# Nanobody mutations against a ribonuclease P protein

The target is the protein component of ribonuclease P, the enzyme that trims precursor tRNAs, from Candidatus Absconditabacteria.

Target sequence: MLKKRYKLTGKDINFLFKKQNIVHGKYFSFFWFYQYPNRKYNQFAFQVPLKLSKKATTRNFIKRQLFEYIKKKQYEKKTFNGGYYKVFIVFNKKTIAFLKENVESEQKKLIKEQILDFFAFSFNNLNKFLGKR

Starting nanobody: QVQLVESGGGLVQAGGSLRLSCAASGFPVSRRSMYWYRQAPGKEREWVAAINGDPSYIRYADSVKGRFTISRDNAKNTVYLQMNSLKPEDTAVYYCNVFIMNKNFELDDYWGQGTQVTVSA

The predicted pose of the binder on its target:
Amino acid sequence: MLKKRYKLTGKDINFLFKKQNIVHGKYFSFFWFYQYPNRKYNQFAFQVPLKLSKKATTRNFIKRQLFEYIKKKQYEKKTFNGGYYKVFIVFNKKTIAFLKENVESEQKKLIKEQILDFFAFSFNNLNKFLGKR
Amino acid sequence: QVQLVESGGGLVQAGGSLRLSCAASGFPVSRRSMYWYRQAPGKEREWVAAINGDPSYIRYADSVKGRFTISRDNAKNTVYLQMNSLKPEDTAVYYCNVFIMNKNFELDDYWGQGTQVTVSA
Repeated sequence: MLKKRYKLTGKDINFLFKKQNIVHGKYFSFFWFYQYPNRKYNQFAFQVPLKLSKKATTRNFIKRQLFEYIKKKQYEKKTFNGGYYKVFIVFNKKTIAFLKENVESEQKKLIKEQILDFFAFSFNNLNKFLGKR
Repeated sequence: QVQLVESGGGLVQAGGSLRLSCAASGFPVSRRSMYWYRQAPGKEREWVAAINGDPSYIRYADSVKGRFTISRDNAKNTVYLQMNSLKPEDTAVYYCNVFIMNKNFELDDYWGQGTQVTVSA
């Protein structure tokens, strides 16, 4: 599990929302800002909407898969264009629609496969945006 | 309530220039990330340019860098796309876009109806 220090706080999320620096990936959108100069790590948070599932256990399962992917790729420790960032990740509306049938039928293996594929593709969009001026 | 209206499209020869406008109503452009996308026939809609709420951060797709410039006029509540050195592959319907986050952290996306840009050889 990704350590708490690599996760954003509510105060961080409110700050990112106010700055409105957004990258739109195909399946996820990313609110972002520069990390403090003295922190040599990235921080992440995910919002899994109630519209996708009203079951907290299902939303927590989805969030856990996404954080485990970040940890597996060591994205909390990697630089992007020589820098570190705060990144808050939200689901695009079409992503909710694509996932909804598998979520409602509780197809956990399919949910995991779909969400990680969608995130990997969309995170590549973010990486390109941040990595090159 | 939220509305985006694109204008400025047309037919232009390769190497020419066009300036697209996106007039916004229902929200201030000065505090929103604003985007241009385009869609060529038979292709998926693709991102072209972004101007964030912090004006010091502007980004372009690789295919348009150095040729296109995004800007905004807060007094007119309008976003622009200056397109120079146009190529036939720039032929598409161009869309202005904004995403507005609600209190439930759901993104609502708003699109204009688009403006056709046609670049002849």

The site spans target strands bearing Ile22, His24, Phe31, Phe88, Val90 and Phe91. Around them lie the loop residues Gln20, Asn21 and Pro49, and helical lysines including Lys51 and Lys93.

Every structure here is computed, and changes in binding are judged by how a structure prediction model scores the interface, with no laboratory measurement. Each mutant is built on and compared with the template, the best design so far. The first template is the starting nanobody, which the model cannot place reliably on the target. Numbering is sequential along each chain and follows no antibody scheme.

## R59L

R59L, in the binder's CDR2, is predicted to destabilize the complex. It trades a long, positive side chain for a shorter hydrophobic one, but neither version docks confidently, so contacts cannot explain the loss.

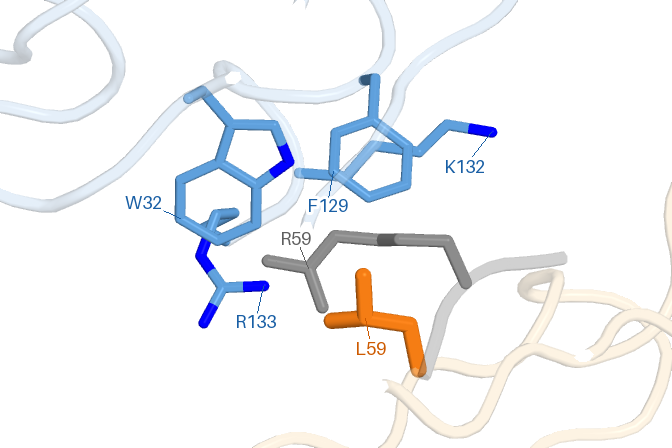
R59L, with the old side chain gray, the new one orange, and target residues Trp32, Phe129, Lys132 and Arg133 blue. Only one of the repeated predictions is pictured each time, with dashes for its possible hydrogen bonds; a bond that most other predictions lack is treated as absent in the text.

## F99V and F105L

The mutant carrying F99V and F105L is a poorer predicted binder. Both mutations replace CDR3 aromatic rings with smaller aliphatic groups. Lost packing surface is a possible cause, though the pose is too uncertain to show it.

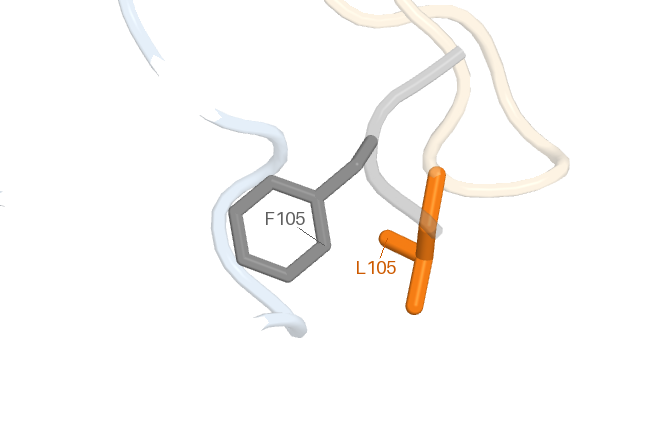
F105L, with the old binder laid onto the new pose and no target residue close enough to draw.

## S33E and R59Q

Combining S33E in CDR1 with R59Q in CDR2 is inferior by the score. The pair makes the binder more negative, which might seem to suit a lysine-rich target, but no dependable pose emerges to show where the charges sit.

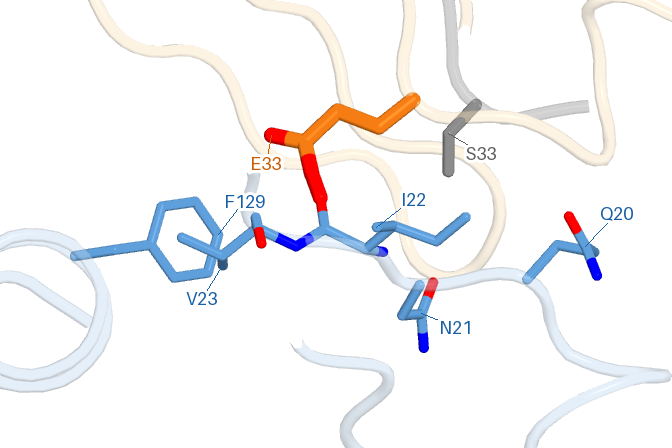
S33E with target residues Gln20, Asn21, Ile22, Val23 and Phe129.

## N52R and R59M

With N52R and R59M, the nanobody is predicted to bind worse. In effect, an arginine moves within CDR2 and methionine fills its old place. The placement remains uncertain, and the two effects cannot be separated.

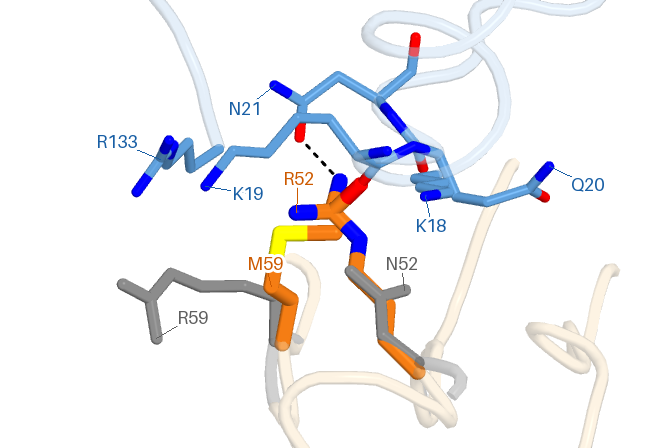
N52R and R59M with target residues Lys18 to Asn21 and Arg133, the old binder overlaid on the new pose.

## N52G and Y57N

The CDR2 pair N52G and Y57N is predicted to destabilize the complex. Glycine adds backbone freedom, and asparagine offers less surface than tyrosine. Either could matter, but there are no trustworthy contacts to compare.

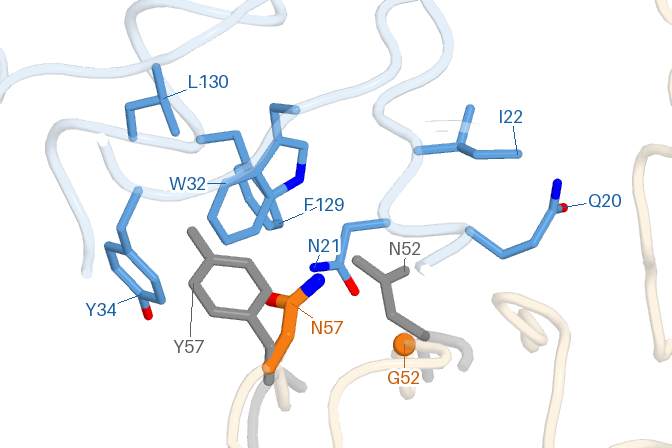
Y57N and N52G with target residues including Gln20, Asn21, Ile22, Trp32 and Tyr34.

## R32K and D109R

R32K in CDR1 and D109R in CDR3 give a poorer predicted binder. The first keeps a positive charge and the second reverses a negative one. Repulsion from the basic target is plausible, although no reliable pose supports that inference.

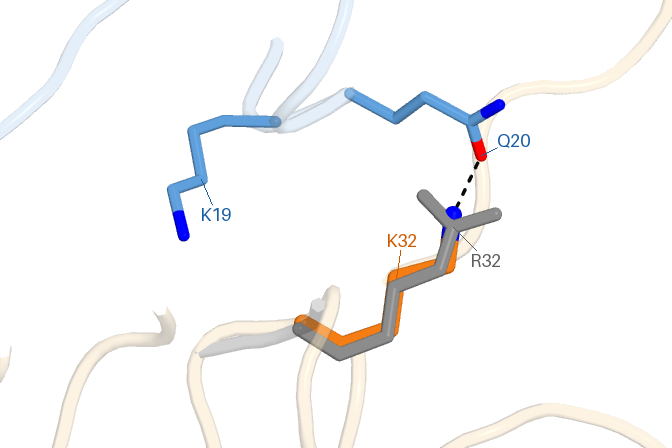
R32K with target Lys19 and Gln20, the old binder superimposed on the new pose.

## N52R and F99L

Pairing N52R in CDR2 with F99L in CDR3 is inferior by the score. Both mutants containing binder Arg52 thus fall behind, but each has a second mutation and an unresolved pose, so arginine cannot take the blame alone.

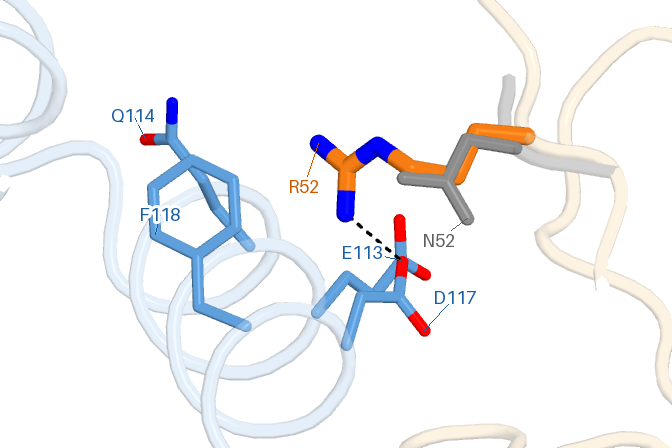
N52R with target Glu113, Gln114, Asp117 and Phe118, the old binder laid onto the new pose.

## F99Y

F99Y leaves predicted binding about the same. This mutant does dock confidently, with its CDR3 Tyr99 against target His24. The added hydroxyl appears tolerated without offering an advantage, and the template keeps Phe99.

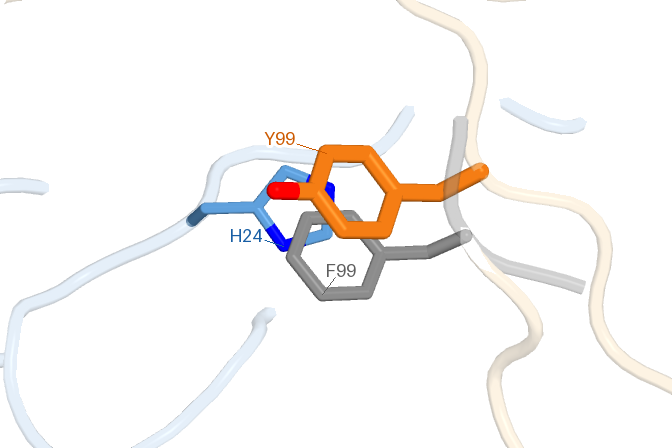
F99Y with target His24.

## N97Y and D109K

The CDR3 mutations N97Y and D109K yield a nanobody predicted to bind worse. They add a bulky ring and again make binder position 109 positive. Charge repulsion would fit both substitutions there, but without a settled pose it remains conjecture.

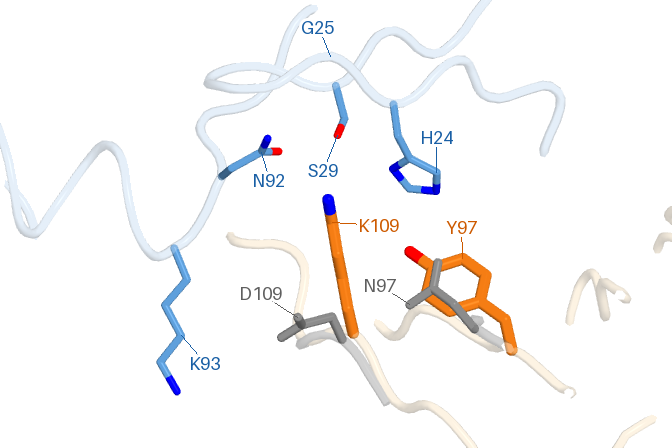
D109K and N97Y with target His24, Gly25, Ser29, Asn92 and Lys93.

## G53Y

G53Y is predicted to destabilize the complex. A large ring replaces a CDR2 glycine and may be hard to accommodate, though the uncertain docking gives no direct evidence. The starting nanobody remains the template.

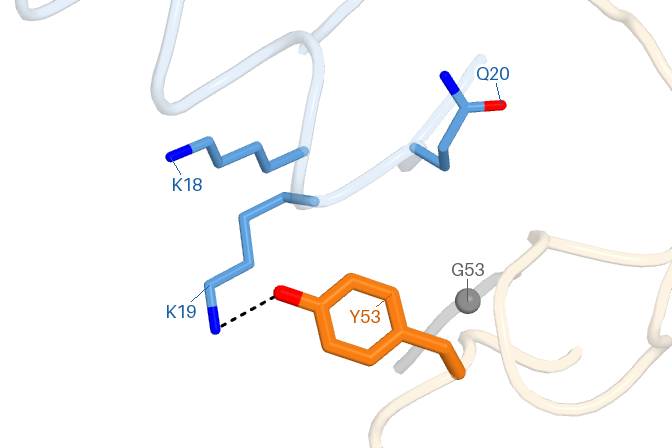
G53Y with target Lys18, Lys19 and Gln20.

## L107M

L107M, in CDR3, is predicted to stabilize the complex and is carried forward. Whereas the leucine version has no reliable placement, binder Met107 nestles against target Ile22, Ser29, Phe31 and Val90. Its backbone also hydrogen bonds with the backbones of target Phe91 and Lys93.

Methionine is hydrophobic like leucine, but longer, unbranched and more flexible. It probably adapts better to this largely nonpolar strand surface, letting the main chains pair. As the only mutation, it earns the credit.

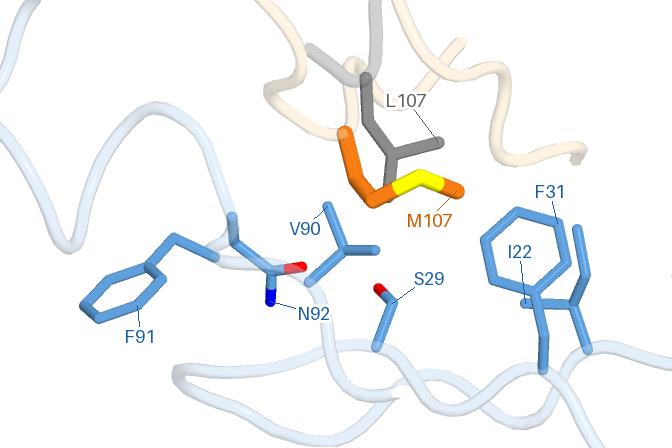
L107M with target Ile22, Ser29, Phe31, Val90, Phe91 and Asn92.

## R32Y and G53P

Adding R32Y in CDR1 and G53P in CDR2 produces a better predicted binder, which becomes the template. Binder Arg32 hydrogen bonds to target Gln20, whereas Tyr32 only grazes Gln20 and Phe17. Binder Gly53 makes a backbone hydrogen bond to target Asn21, whereas Pro53 rests against Gln20.

The pose also shifts. Binder Ser33 and Tyr35 lose their hydrogen bonds to the backbone of target Ile22, and Ser33 stops packing against that residue. New hydrogen bonds join the binder's Ser33 backbone to target Gln20, binder Tyr35 to target His24, and binder Asn52 to target Asn21.

The gain may come from this rearranged network. Compact, rigid proline could shape CDR2 in a way tyrosine at that position does not, but neither mutation is tested alone.

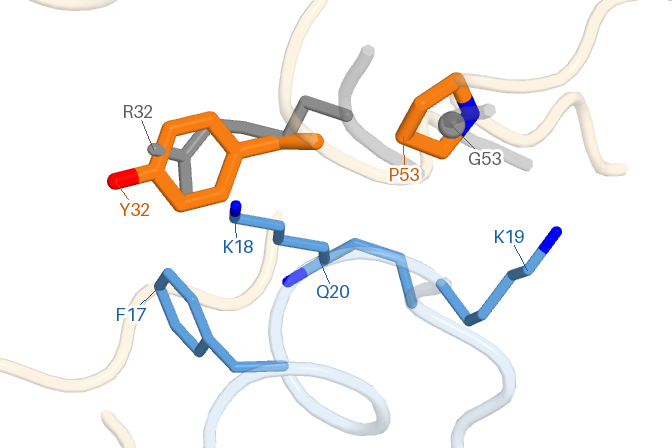
G53P and R32Y with target Phe17, Lys18, Lys19 and Gln20, the old binder overlaid on the new pose.

## N104D and E106L

The CDR3 mutant with N104D and E106L is superior by the score, and both mutations are kept. Binder Asn104 only brushes target Pro49, Leu50 and Lys51. Asp104 packs against the first two and hydrogen bonds to the backbones of Leu50 and Lys51, a role that suits a carboxylate, since it readily accepts bonds from backbone amides.

Binder Leu106 retains the glutamate's packing with target Pro49, Lys51, Lys93 and Ile96, and adds Phe91. Lysines have long hydrocarbon stems, so this patch may be more welcoming to leucine than its charge suggests. Elsewhere, binder Met101 gains contact with target Phe31, and binder Asp109 forms a salt bridge with target Lys94. Either mutation, or both, could drive the improvement.

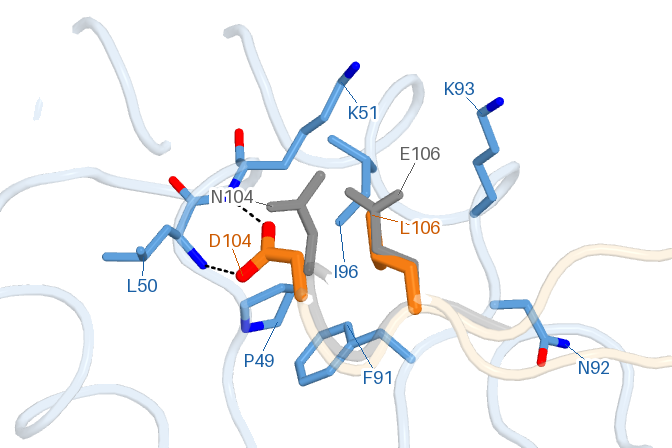
E106L and N104D with target residues including Pro49, Leu50, Lys51, Phe91, Lys93 and Ile96.

## R31I and S33M

With R31I and S33M in CDR1, the nanobody is predicted to bind worse, so the template stands. Binder position 31 makes only glancing contact with target Gln20 as either residue. Met33 keeps the bond from its own backbone to Gln20 and packs along target Gln20, Asn21 and Ile22, but loses serine's hydrogen bond to the Gln20 backbone.

Binder Tyr35 gains packing with target His24 and a bond to the Ile22 backbone, while binder Asp54 gains a salt bridge with target Lys19. However, binder Tyr57, Met101 and Asp104 lose their packing against target Arg133, Phe88 and Pro49, respectively. The new contacts apparently fail to offset these losses, though removing Arg31 may also contribute.

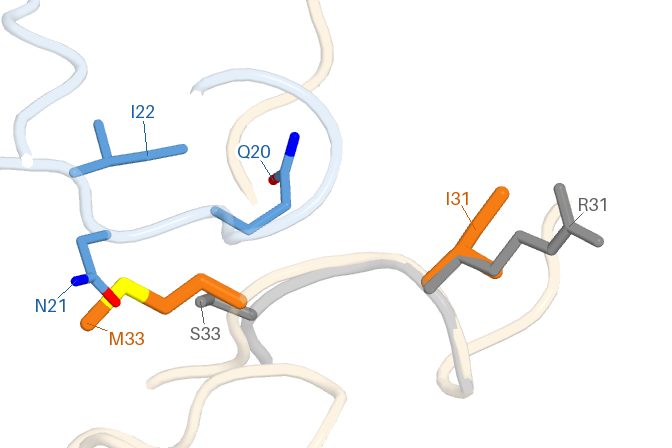
S33M and R31I with target Gln20, Asn21 and Ile22.

## S33T and D108E

S33T in CDR1 and D108E in CDR3 are together predicted to stabilize the complex, and both enter the template. Like serine, binder Thr33 bonds to target Gln20 through both its backbone and its hydroxyl. Like aspartate, binder Glu108 lies against target Lys93 and forms a salt bridge with it.

These unchanged contacts do not explain the gain. Threonine's branch might steady the loop, or glutamate's reach might improve the salt bridge geometry.

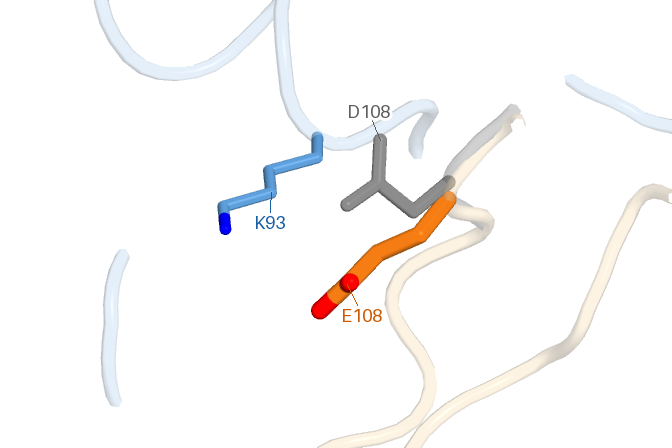
D108E with target Lys93.

## The resulting design

The best design carries R32Y, S33T, G53P, N104D, E106L, L107M and D108E. It is predicted to bind far better than the starting nanobody, with a confidently modelled interface.

Final sequence: QVQLVESGGGLVQAGGSLRLSCAASGFPVSRYTMYWYRQAPGKEREWVAAINPDPSYIRYADSVKGRFTISRDNAKNTVYLQMNSLKPEDTAVYYCNVFIMNKDFLMEDYWGQGTQVTVSA

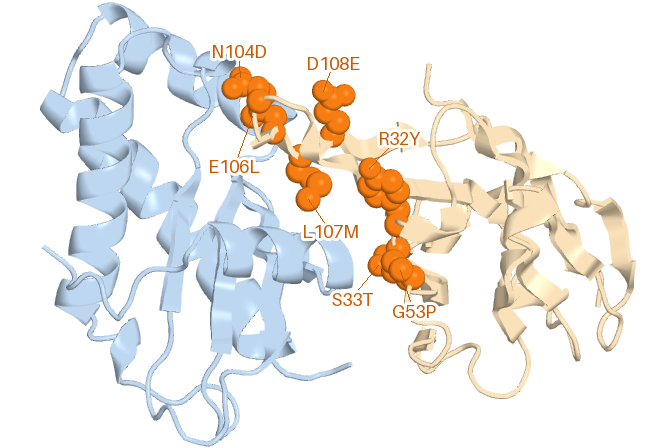
The whole final complex, with the target pale blue, the binder pale orange, and side chains that differ from the start as orange spheres.

## What this target wants

The predictions favor a CDR3 that lays hydrophobic side chains across the target's strands. The clearest evidence is for flexible Met107, which covers the patch around target Phe31 and Val90 while pairing its backbone with the target's. Binder Met101, Phe105 and Leu106 extend that packing, and aromatic Phe99 meets target His24. Acidic residues fit where they have specific partners: binder Asp104 with the target backbone at Leu50 and Lys51, and binder Glu108 with target Lys93.

In CDR1 and CDR2, the favored arrangement uses a small hydroxyl side chain at position 33 and proline at 53, both against target Gln20. Binder Tyr35 and Asn52 hydrogen bond to target His24 and Asn21, while binder Tyr57 and Arg59 pack against target Arg133.

The predictions disfavor tyrosine at binder position 53 and leucine at 59, each tested alone on the starting nanobody. Paired mutations argue more tentatively against methionine or glutamate at 33, replacing Asn52, a positive charge at 109, and removing the aromatic rings at 57, 99 and 105.